Fitting an antibody to the helices of a histidine kinase

A glutamate, charged and flanked by leucines and alanines, stood out on the helical surface this antibody was modelled against. The target was a signal transduction histidine kinase dimerisation/phosphoacceptor domain-containing protein from unclassified Acidobacteriota. Structures and outcomes here were computed rather than measured, so every binding effect is a prediction.

The target sequence: MAPEAGSRPPQAPPDLGPDLSQAFHRLNNQLGVILANAELLEARLSDDTQRARAGLVVSGALDAISAVQELRRLIVISVPPAR

The starting antibody Fv: VH: EVQLQQSGPELVRPGASMKISCKASGYTFTDYYMNWVKQSHGKNLEWIGLIYAKHNFISYNQKFKGKATLTVDKSSSTAYMELLSLTSEDSAVYYCARQARPFGGGNAIDYWGQGTTLTVSS VL: QAVVTQESALTTSPGETVTLTCRSSTGAITDINSVNWVQEKPDHLFTGLIGGNNNRVPGVPARFSGSLIGDKAALTITGAQTEDEAIYFCALDVLLIWVFGGGTKLTVL

Computed backbone of the complex, before any changes:
């Protein structure tokens, strides 16, 4: 194991490696699809109960987006700088 | 007709905080995202963040976390941005801009406020 | 992270077709990305033109159209007019994070 020489720079590199980057790309795409369709349903549904359900899906998708952004941040700061 | 009316120009001293308002009219305020954008000398635009009042959601450009705070007052259809610990680098024109939802508008950032000029004088 | 790149300046003449491009440093722009086009006229007058890569904002003249060409997003003005002289920004949305390009100054002579 190479030593942790050079200490972390003030700005951690954003490089996640190809497999993680691809996984985040796919996750982001699916959350985008979910959010877009849920927002469309919330705007179009006339039944109050059905609209409220669509709203819960919107809220859940937004929370998931925030969680993914935080997960990405935590992984980036835990990955050693590439050399 | 959709209007976004921002508060007037501000001259402030370094280290101060200030809050810019953006009063929306002509549409259902909570149905749209509200974005905030900084325009520096040389015409560059930087996205600061957005707020979605209906679902209490805020997204920030990481660069502006700790500098900017976004809030809304739903009862007055007004969005606010507070800028903290001002320096000369914060001197710029700041805009609020409405973002349509995917329905019919394709996530368009369609209507913009007139801009608020902030000058931080040493 | 992404850097969004546009031509710094373009010149056209009234009646000509001109195409402005928008490229992302992180890869090809596809249907999954949401690209906006925004016009800035003198005295900080901003107007949205295109959302979701190709959806014209209501009220925007039909001569403005958005598309994807190869790896890039494009704004085409078919039959440019003198009032189209402006600065044009593209903005890339990746999951409620926006990045603006540097803007293209379009001159119509």
């Amino acid at each position: 194991m190479a030593p942790e020489a050079g200490s972390r720079p003030p700005q951690a590199p954003p490089d996640l490696g190809p497999d993680l980057s691809q996984a985040f790309h796919r996750l982001n795409n699916q959350l985008g699809v979910i959010l877009a369709n849920a927002e469309l349903l919330e705007a179009r549904l006339s039944d109050d109960t059905q609209r409220a359900r669509a709203g819960l899906v919107v809220s859940g998708a937004l929370d998931a987006i925030s969680a993914v952004q935080e997960l990405r941040r935590l992984i980036v700061i835990s990955v050693p700088p590439a050399r | 007709e959709v209007q976004l009316q921002q508060s007037g120009p501000e001259l402030v001293r370094p280290g101060a905080s200030m809050k810019i308002s953006c009063k929306a009219s002509g549409y259902t305020f909570t149905d749209y995202y509200m974005n905030w954008v900084k325009q520096s000398h040389g015409k560059n635009l930087e996205w600061i963040g957005l707020i979605y009042a209906k679902h209490n959601f805020i997204s920030y450009n990481q660069k502006f976390k700790g500098k900017a705070t976004l809030t809304v007052d739903k009862s007055s259809s007004t969005a606010y941005m507070e800028l903290l610990s001002l320096t000369s680098e914060d001197s710029a024109v700041y805009y609020c801009a409405r973002q349509a939802r995917p329905f019919g508008g394709g996530n368009a950032i369609d209507y913009w406020g007139q801009g608020t000029t902030l000058t931080v004088s040493s | 992270q992404a850097v969004v790149t546009q031509e710094s300046a373009l010149t056209t003449s009234p009646g000509e077709t001109v195409t402005l491009t928008c490229r992302s440093s992180t890869g090809a722009i596809t249907d999954i990305n949401s690209v906006n086009w925004v016009q800035e006229k003198p005295d900080h007058l901003f107007t949205g033109l295109i959302g979701g890569n190709n959806n014209r904002v209501p009220g925007v003249p039909a001569r403005f159209s958005g598309s994807l060409i190869g790896d890039k997003a494009a704004l085409t003005i078919t039959g440019a007019q003198t009032e189209d002289e402006a600065i044009y920004f593209c903005a890339l949305d990746v999951l409620l994070i926006w990045v603006f390009g540097g803007g293209t100054k379009l001159t119509v002579l």

Antibody residues carry H: or L: for the heavy or light chain, target residues have no prefix, and numbering is sequential along each chain. In the starting model, H:Tyr33 and H:Tyr52 hydrogen-bonded to that glutamate, Glu39. CDR-H2 gathered around Leu62, while the light chain reached Asn28, Asn29 and Ile65. Each candidate was made from the best design so far, the current lead, and compared with it.

The bottom line on H:R101P was essentially unchanged predicted binding. The CDR-H3 arginine had rested against Glu39 and formed a salt bridge with Glu42, whereas proline only grazed Glu39. New contacts elsewhere, including a hydrogen bond from H:Ser59 to Gln69, may have compensated. The mutation was not kept.

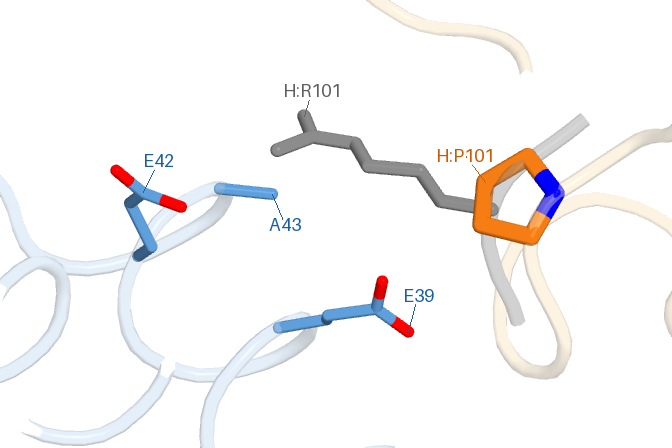
H:R101P beside target Glu39, Glu42 and Ala43, with the old side chain gray, the new one orange and target residues blue. Only one of the repeated predictions is pictured each time, with dashes for its possible hydrogen bonds; the text goes by what most predictions agree on, which may be fewer bonds.

Applied to this binder, L:L96Y was predicted to be neutral. The larger CDR-L3 side chain kept leucine's contact with Leu35 and extended to Leu62 and Ile65, but neighboring L:Leu95 lost Leu31. Covering more hydrophobic surface brought no clear advantage, and the leucine stayed.

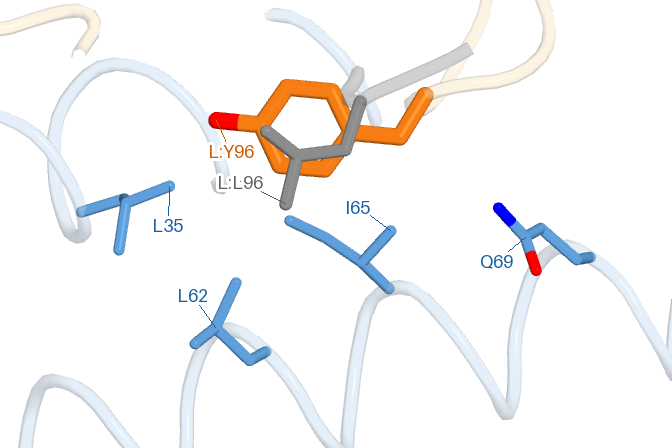
L:L96Y with target Leu35, Leu62, Ile65 and Gln69.

With H:Y33L and H:Y52I in place, modelled binding was weaker than for the current lead. Isoleucine preserved the CDR-H2 contact with Leu62, but leucine in CDR-H1 found no lasting partner. Neither could replace the tyrosine hydrogen bonds to Glu39, a likely reason for the decline.

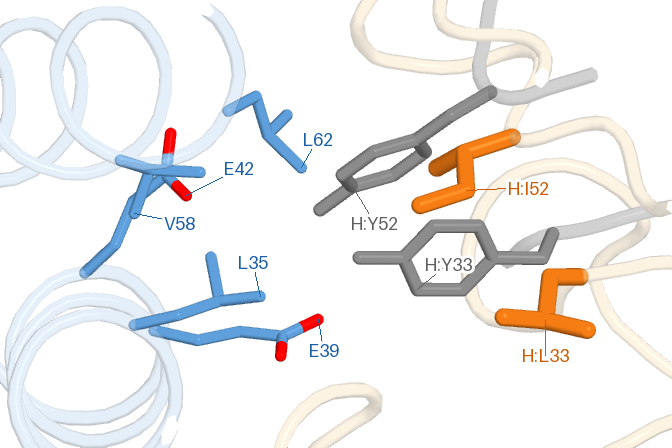
H:Y33L and H:Y52I near target Leu35, Glu39 and Leu62.

For H:G105P, the bottom line was improved predicted binding, and this candidate became the current lead. Neither residue at this CDR-H3 position steadily touched the target, and H:Phe103 lost Leu40 and Arg44, so the contacts did not explain the gain. Proline may have stiffened the loop in a useful shape.

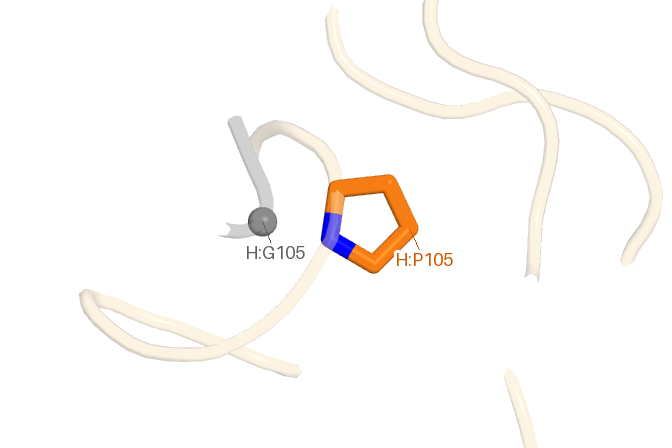
H:G105P, with no target residue close enough to draw.

Applied to the new lead, L:N33D was predicted to make little difference. Neither asparagine nor aspartate at this CDR-L1 position made lasting contact with the target, and the current lead stood.

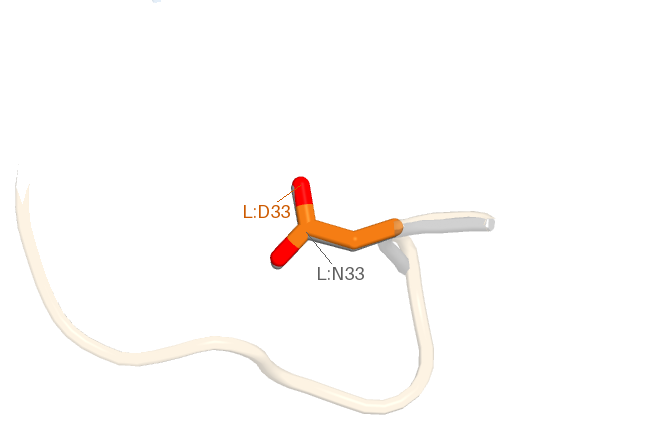
L:N33D, with no target residue within drawing range.

With L:I32D and L:N33D together, computed binding was stronger, and both were carried forward. In CDR-L1, L:Ile32 had merely leaned on Asn29, while aspartate also hydrogen-bonded to it, a better match for a polar amide. L:Asp33 only brushed His25. Since L:N33D alone had been neutral, the gain probably depended on L:I32D, by itself or with its neighbor.

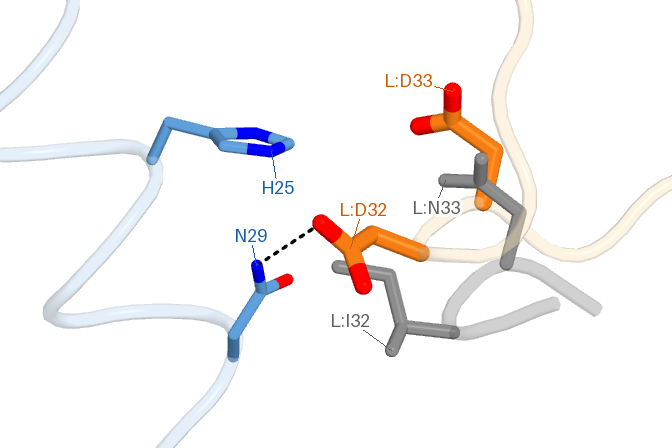
L:I32D and L:N33D beside target His25 and Asn29.

The verdict on H:Y52G with H:R101Y was far poorer predicted binding. Glycine gave up the tyrosine's contact with Leu62, while H:Tyr101 settled against Glu39, which the arginine by now only skimmed. Losing the CDR-H2 ring was a plausible cause, though the two effects were not separated.

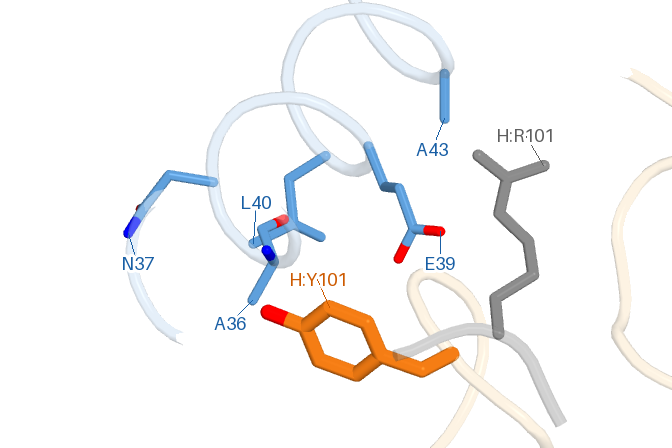
H:R101Y among target Ala36, Glu39, Leu40 and Ala43.

Applied together, H:Y33M and L:D32N were predicted to be detrimental to binding. Methionine lost the hydrogen bond to Glu39, asparagine kept only a faint touch on Asn29, and the antibody shifted on the target. Both chains had surrendered a polar anchor, so either could have contributed.

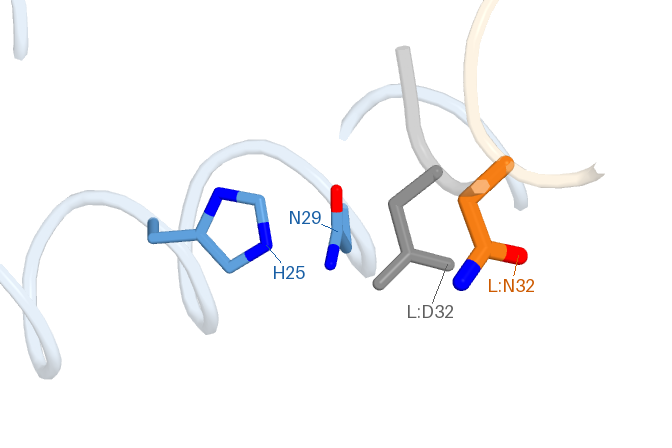
L:D32N near target His25 and Asn29.

With H:Y52R in place, binding was expected to be weaker than for the current lead. Arginine traded the tyrosine's contact with Leu62 for a salt bridge to Glu39. Pairing charges carries a cost in shedding water, and here it apparently did not repay the loss of a ring against leucine.

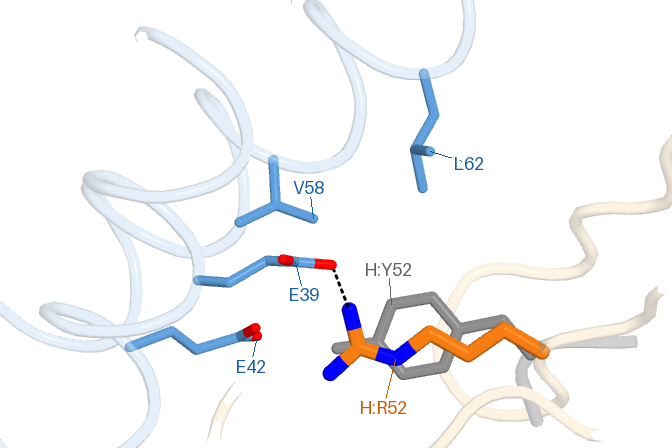
H:Y52R with target Glu39, Glu42, Val58 and Leu62.

The bottom line on L:L95P plus L:L96K was much poorer predicted binding. In CDR-L3, proline kept Asn28 but lost Ile65 and a backbone hydrogen bond to Gln69. Lysine also let go of Ile65 and scarcely reached Leu35 and Leu62, and the antibody moved. A constrained backbone and a charge beside hydrophobic surface were both plausible liabilities.

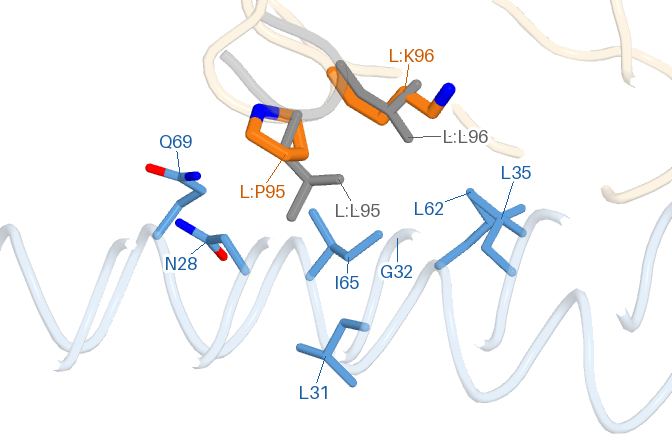
L:L95P and L:L96K facing target Asn28, Leu35, Leu62, Ile65 and Gln69.

Applied alone, H:Y33M was predicted to harm binding. The hydrogen bond to Glu39 vanished again, as did the one between L:Asp32 and Asn29, and new CDR-H3 contacts did not make up the difference. Methionine thus sufficed for a decline without L:D32N, probably because it lacked tyrosine's hydroxyl.

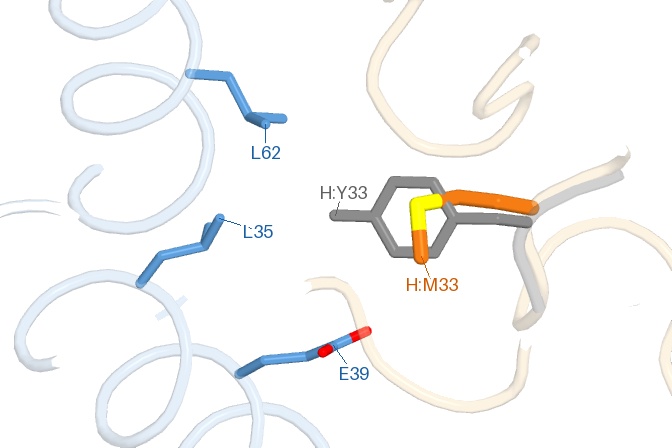
H:Y33M near target Leu35, Glu39 and Leu62.

With H:F57Y and L:L95Y installed, modelled binding was weaker than for the current lead. H:Tyr57 stayed against Leu62 and added a hydrogen bond to Ser66. L:Tyr95 retained Asn28 and Gln69 and gained hydrogen bonding to His25, but left Ile65. The lost hydrophobic contact may have outweighed the polar gains, although neither mutation was tested alone.

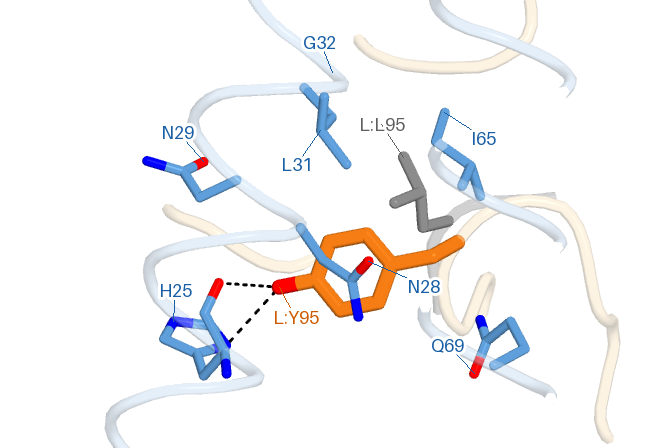
L:L95Y among target His25, Asn28, Ile65 and Gln69.

For H:Y52K with L:I97Q, the upshot was poorer predicted binding. Like arginine before it, lysine abandoned Leu62 for a salt bridge with Glu39. The CDR-L3 glutamine lay against Gln69 just as isoleucine had, so suspicion fell mainly on the lysine.

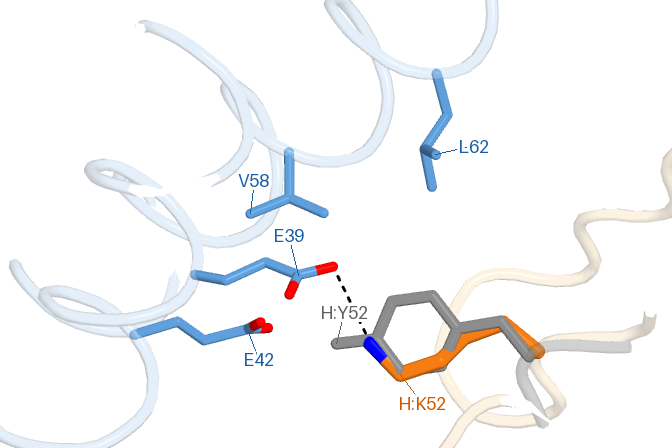
H:Y52K with target Glu39, Glu42, Val58 and Leu62.

Applied to the current lead, H:F57M was predicted to be detrimental. Both side chains met Leu62 from CDR-H2, so the contacts offered no explanation. A rigid ring may simply have fitted there better than a flexible chain.

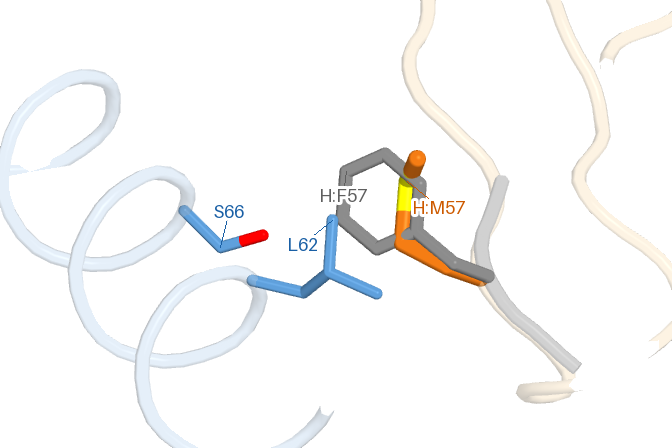
H:F57M beside target Leu62 and Ser66.

With H:H55S in place, computed binding was far weaker. The CDR-H2 histidine had hydrogen-bonded to Glu42 while nestling against Gly55, Val58 and Leu62, whereas serine hardly reached Leu62. A new salt bridge from H:Lys54 to Glu42 did not rescue it. The ring probably mattered for filling the space over Gly55 as well as for its polarity.

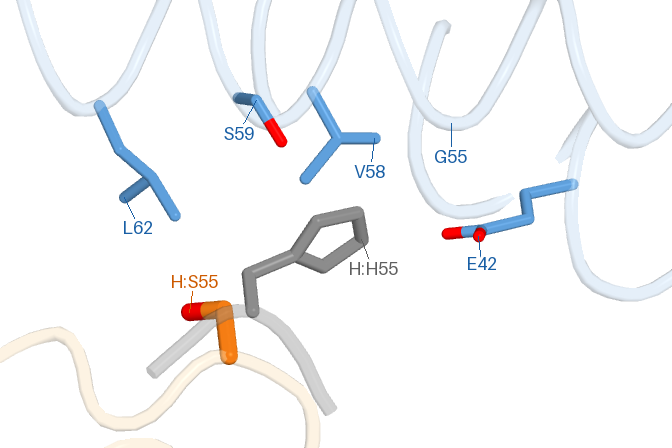
H:H55S facing target Glu42, Gly55, Val58, Ser59 and Leu62.

The bottom line on H:P102Y with L:V94E was improved predicted binding, and both joined the current lead. The CDR-H3 proline had contacted only Glu39, whereas tyrosine spread across Leu35, Ala36 and Glu39 and hydrogen-bonded to the glutamate through its backbone. In CDR-L3, L:Glu94 lightly touched Asn28, where valine had no steady partner. The contacts pointed toward the tyrosine, but its contribution was not isolated.

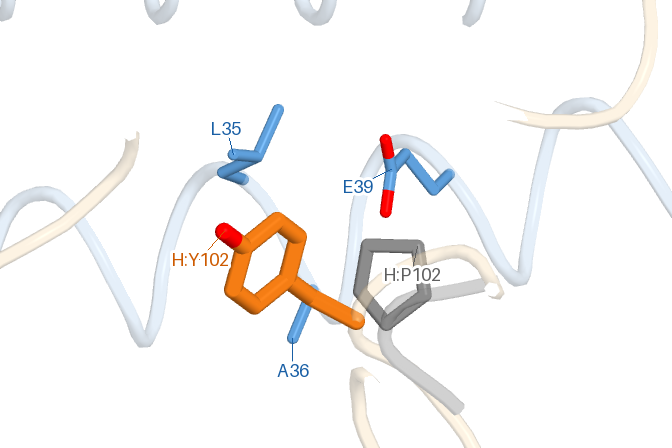
H:P102Y with target Leu35, Ala36 and Glu39.

Applied as a pair, H:Y33A and H:Y102N were predicted to be severely detrimental. Alanine lost the hydrogen bond to Glu39, and asparagine left Leu35, Ala36 and Glu39 for Leu40. H:Arg101 and H:Phe103 also came away from Glu39, suggesting that the arrangement around the glutamate had unravelled.

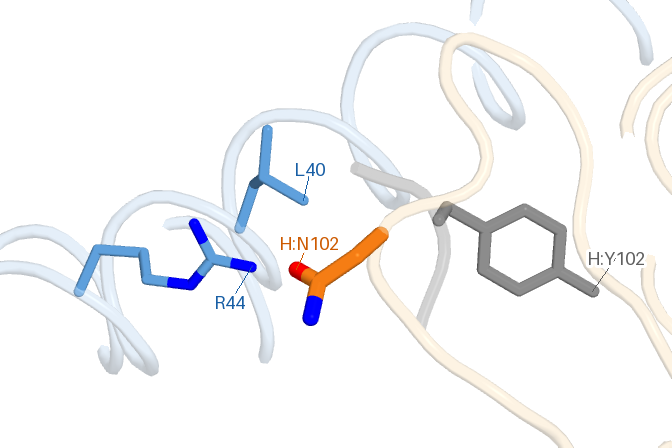
H:Y102N near target Leu40 and Arg44, with the old binder laid onto the new pose.

With L:D32N and L:E94D in place, predicted binding was about the same as for the current lead. L:Asn32 still touched Asn29 but lost the hydrogen bond. L:Asp94 turned a glancing contact with Asn28 into a hydrogen bond and formed a salt bridge with Arg72. Loss and gain may have cancelled, and neither mutation was kept.

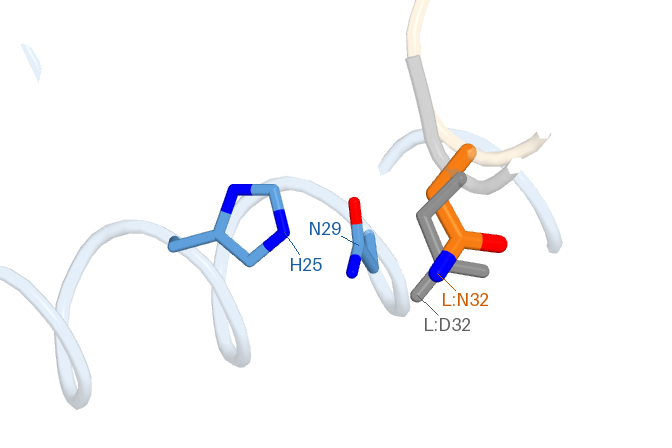
L:D32N beside target His25 and Asn29.

The best design overall carried H:P102Y, H:G105P, L:I32D, L:N33D and L:V94E. Its predicted binding was far better than that of the starting antibody, and its interface was modelled with confidence.

Its sequence: VH: EVQLQQSGPELVRPGASMKISCKASGYTFTDYYMNWVKQSHGKNLEWIGLIYAKHNFISYNQKFKGKATLTVDKSSSTAYMELLSLTSEDSAVYYCARQARYFGPGNAIDYWGQGTTLTVSS VL: QAVVTQESALTTSPGETVTLTCRSSTGAITDDDSVNWVQEKPDHLFTGLIGGNNNRVPGVPARFSGSLIGDKAALTITGAQTEDEAIYFCALDELLIWVFGGGTKLTVL

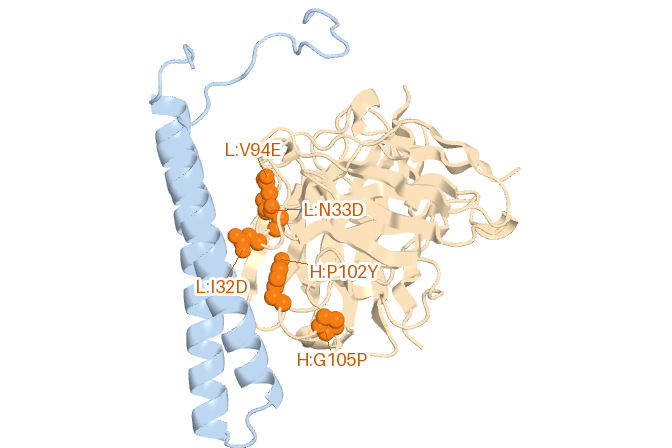
The whole final complex, with the target pale blue, the binder pale orange and side chains that differ from the start as orange spheres.

For this target, the predictions favored surrounding Glu39 with uncharged hydrogen-bond partners: tyrosines at H:33 and H:52, and the backbone of a tyrosine at H:102 that also covered Leu35 and Ala36. Around Leu62 they favored rings, namely H:Tyr52, H:Phe57 and especially H:His55, which also reached Glu42. In the light chain they favored hydrophobic side chains against Ile65, with leucine at L:95 and leucine or tyrosine at L:96, plus aspartate at L:32 facing Asn29. Proline at H:105 helped without steady target contact.

The predictions argued against stripping the rings from H:33, H:52, H:55 or H:57, trading the Leu62 contact for a salt bridge, or putting proline and lysine together at L:95 and L:96. Extra polar contacts were no dependable substitute for a close hydrophobic fit.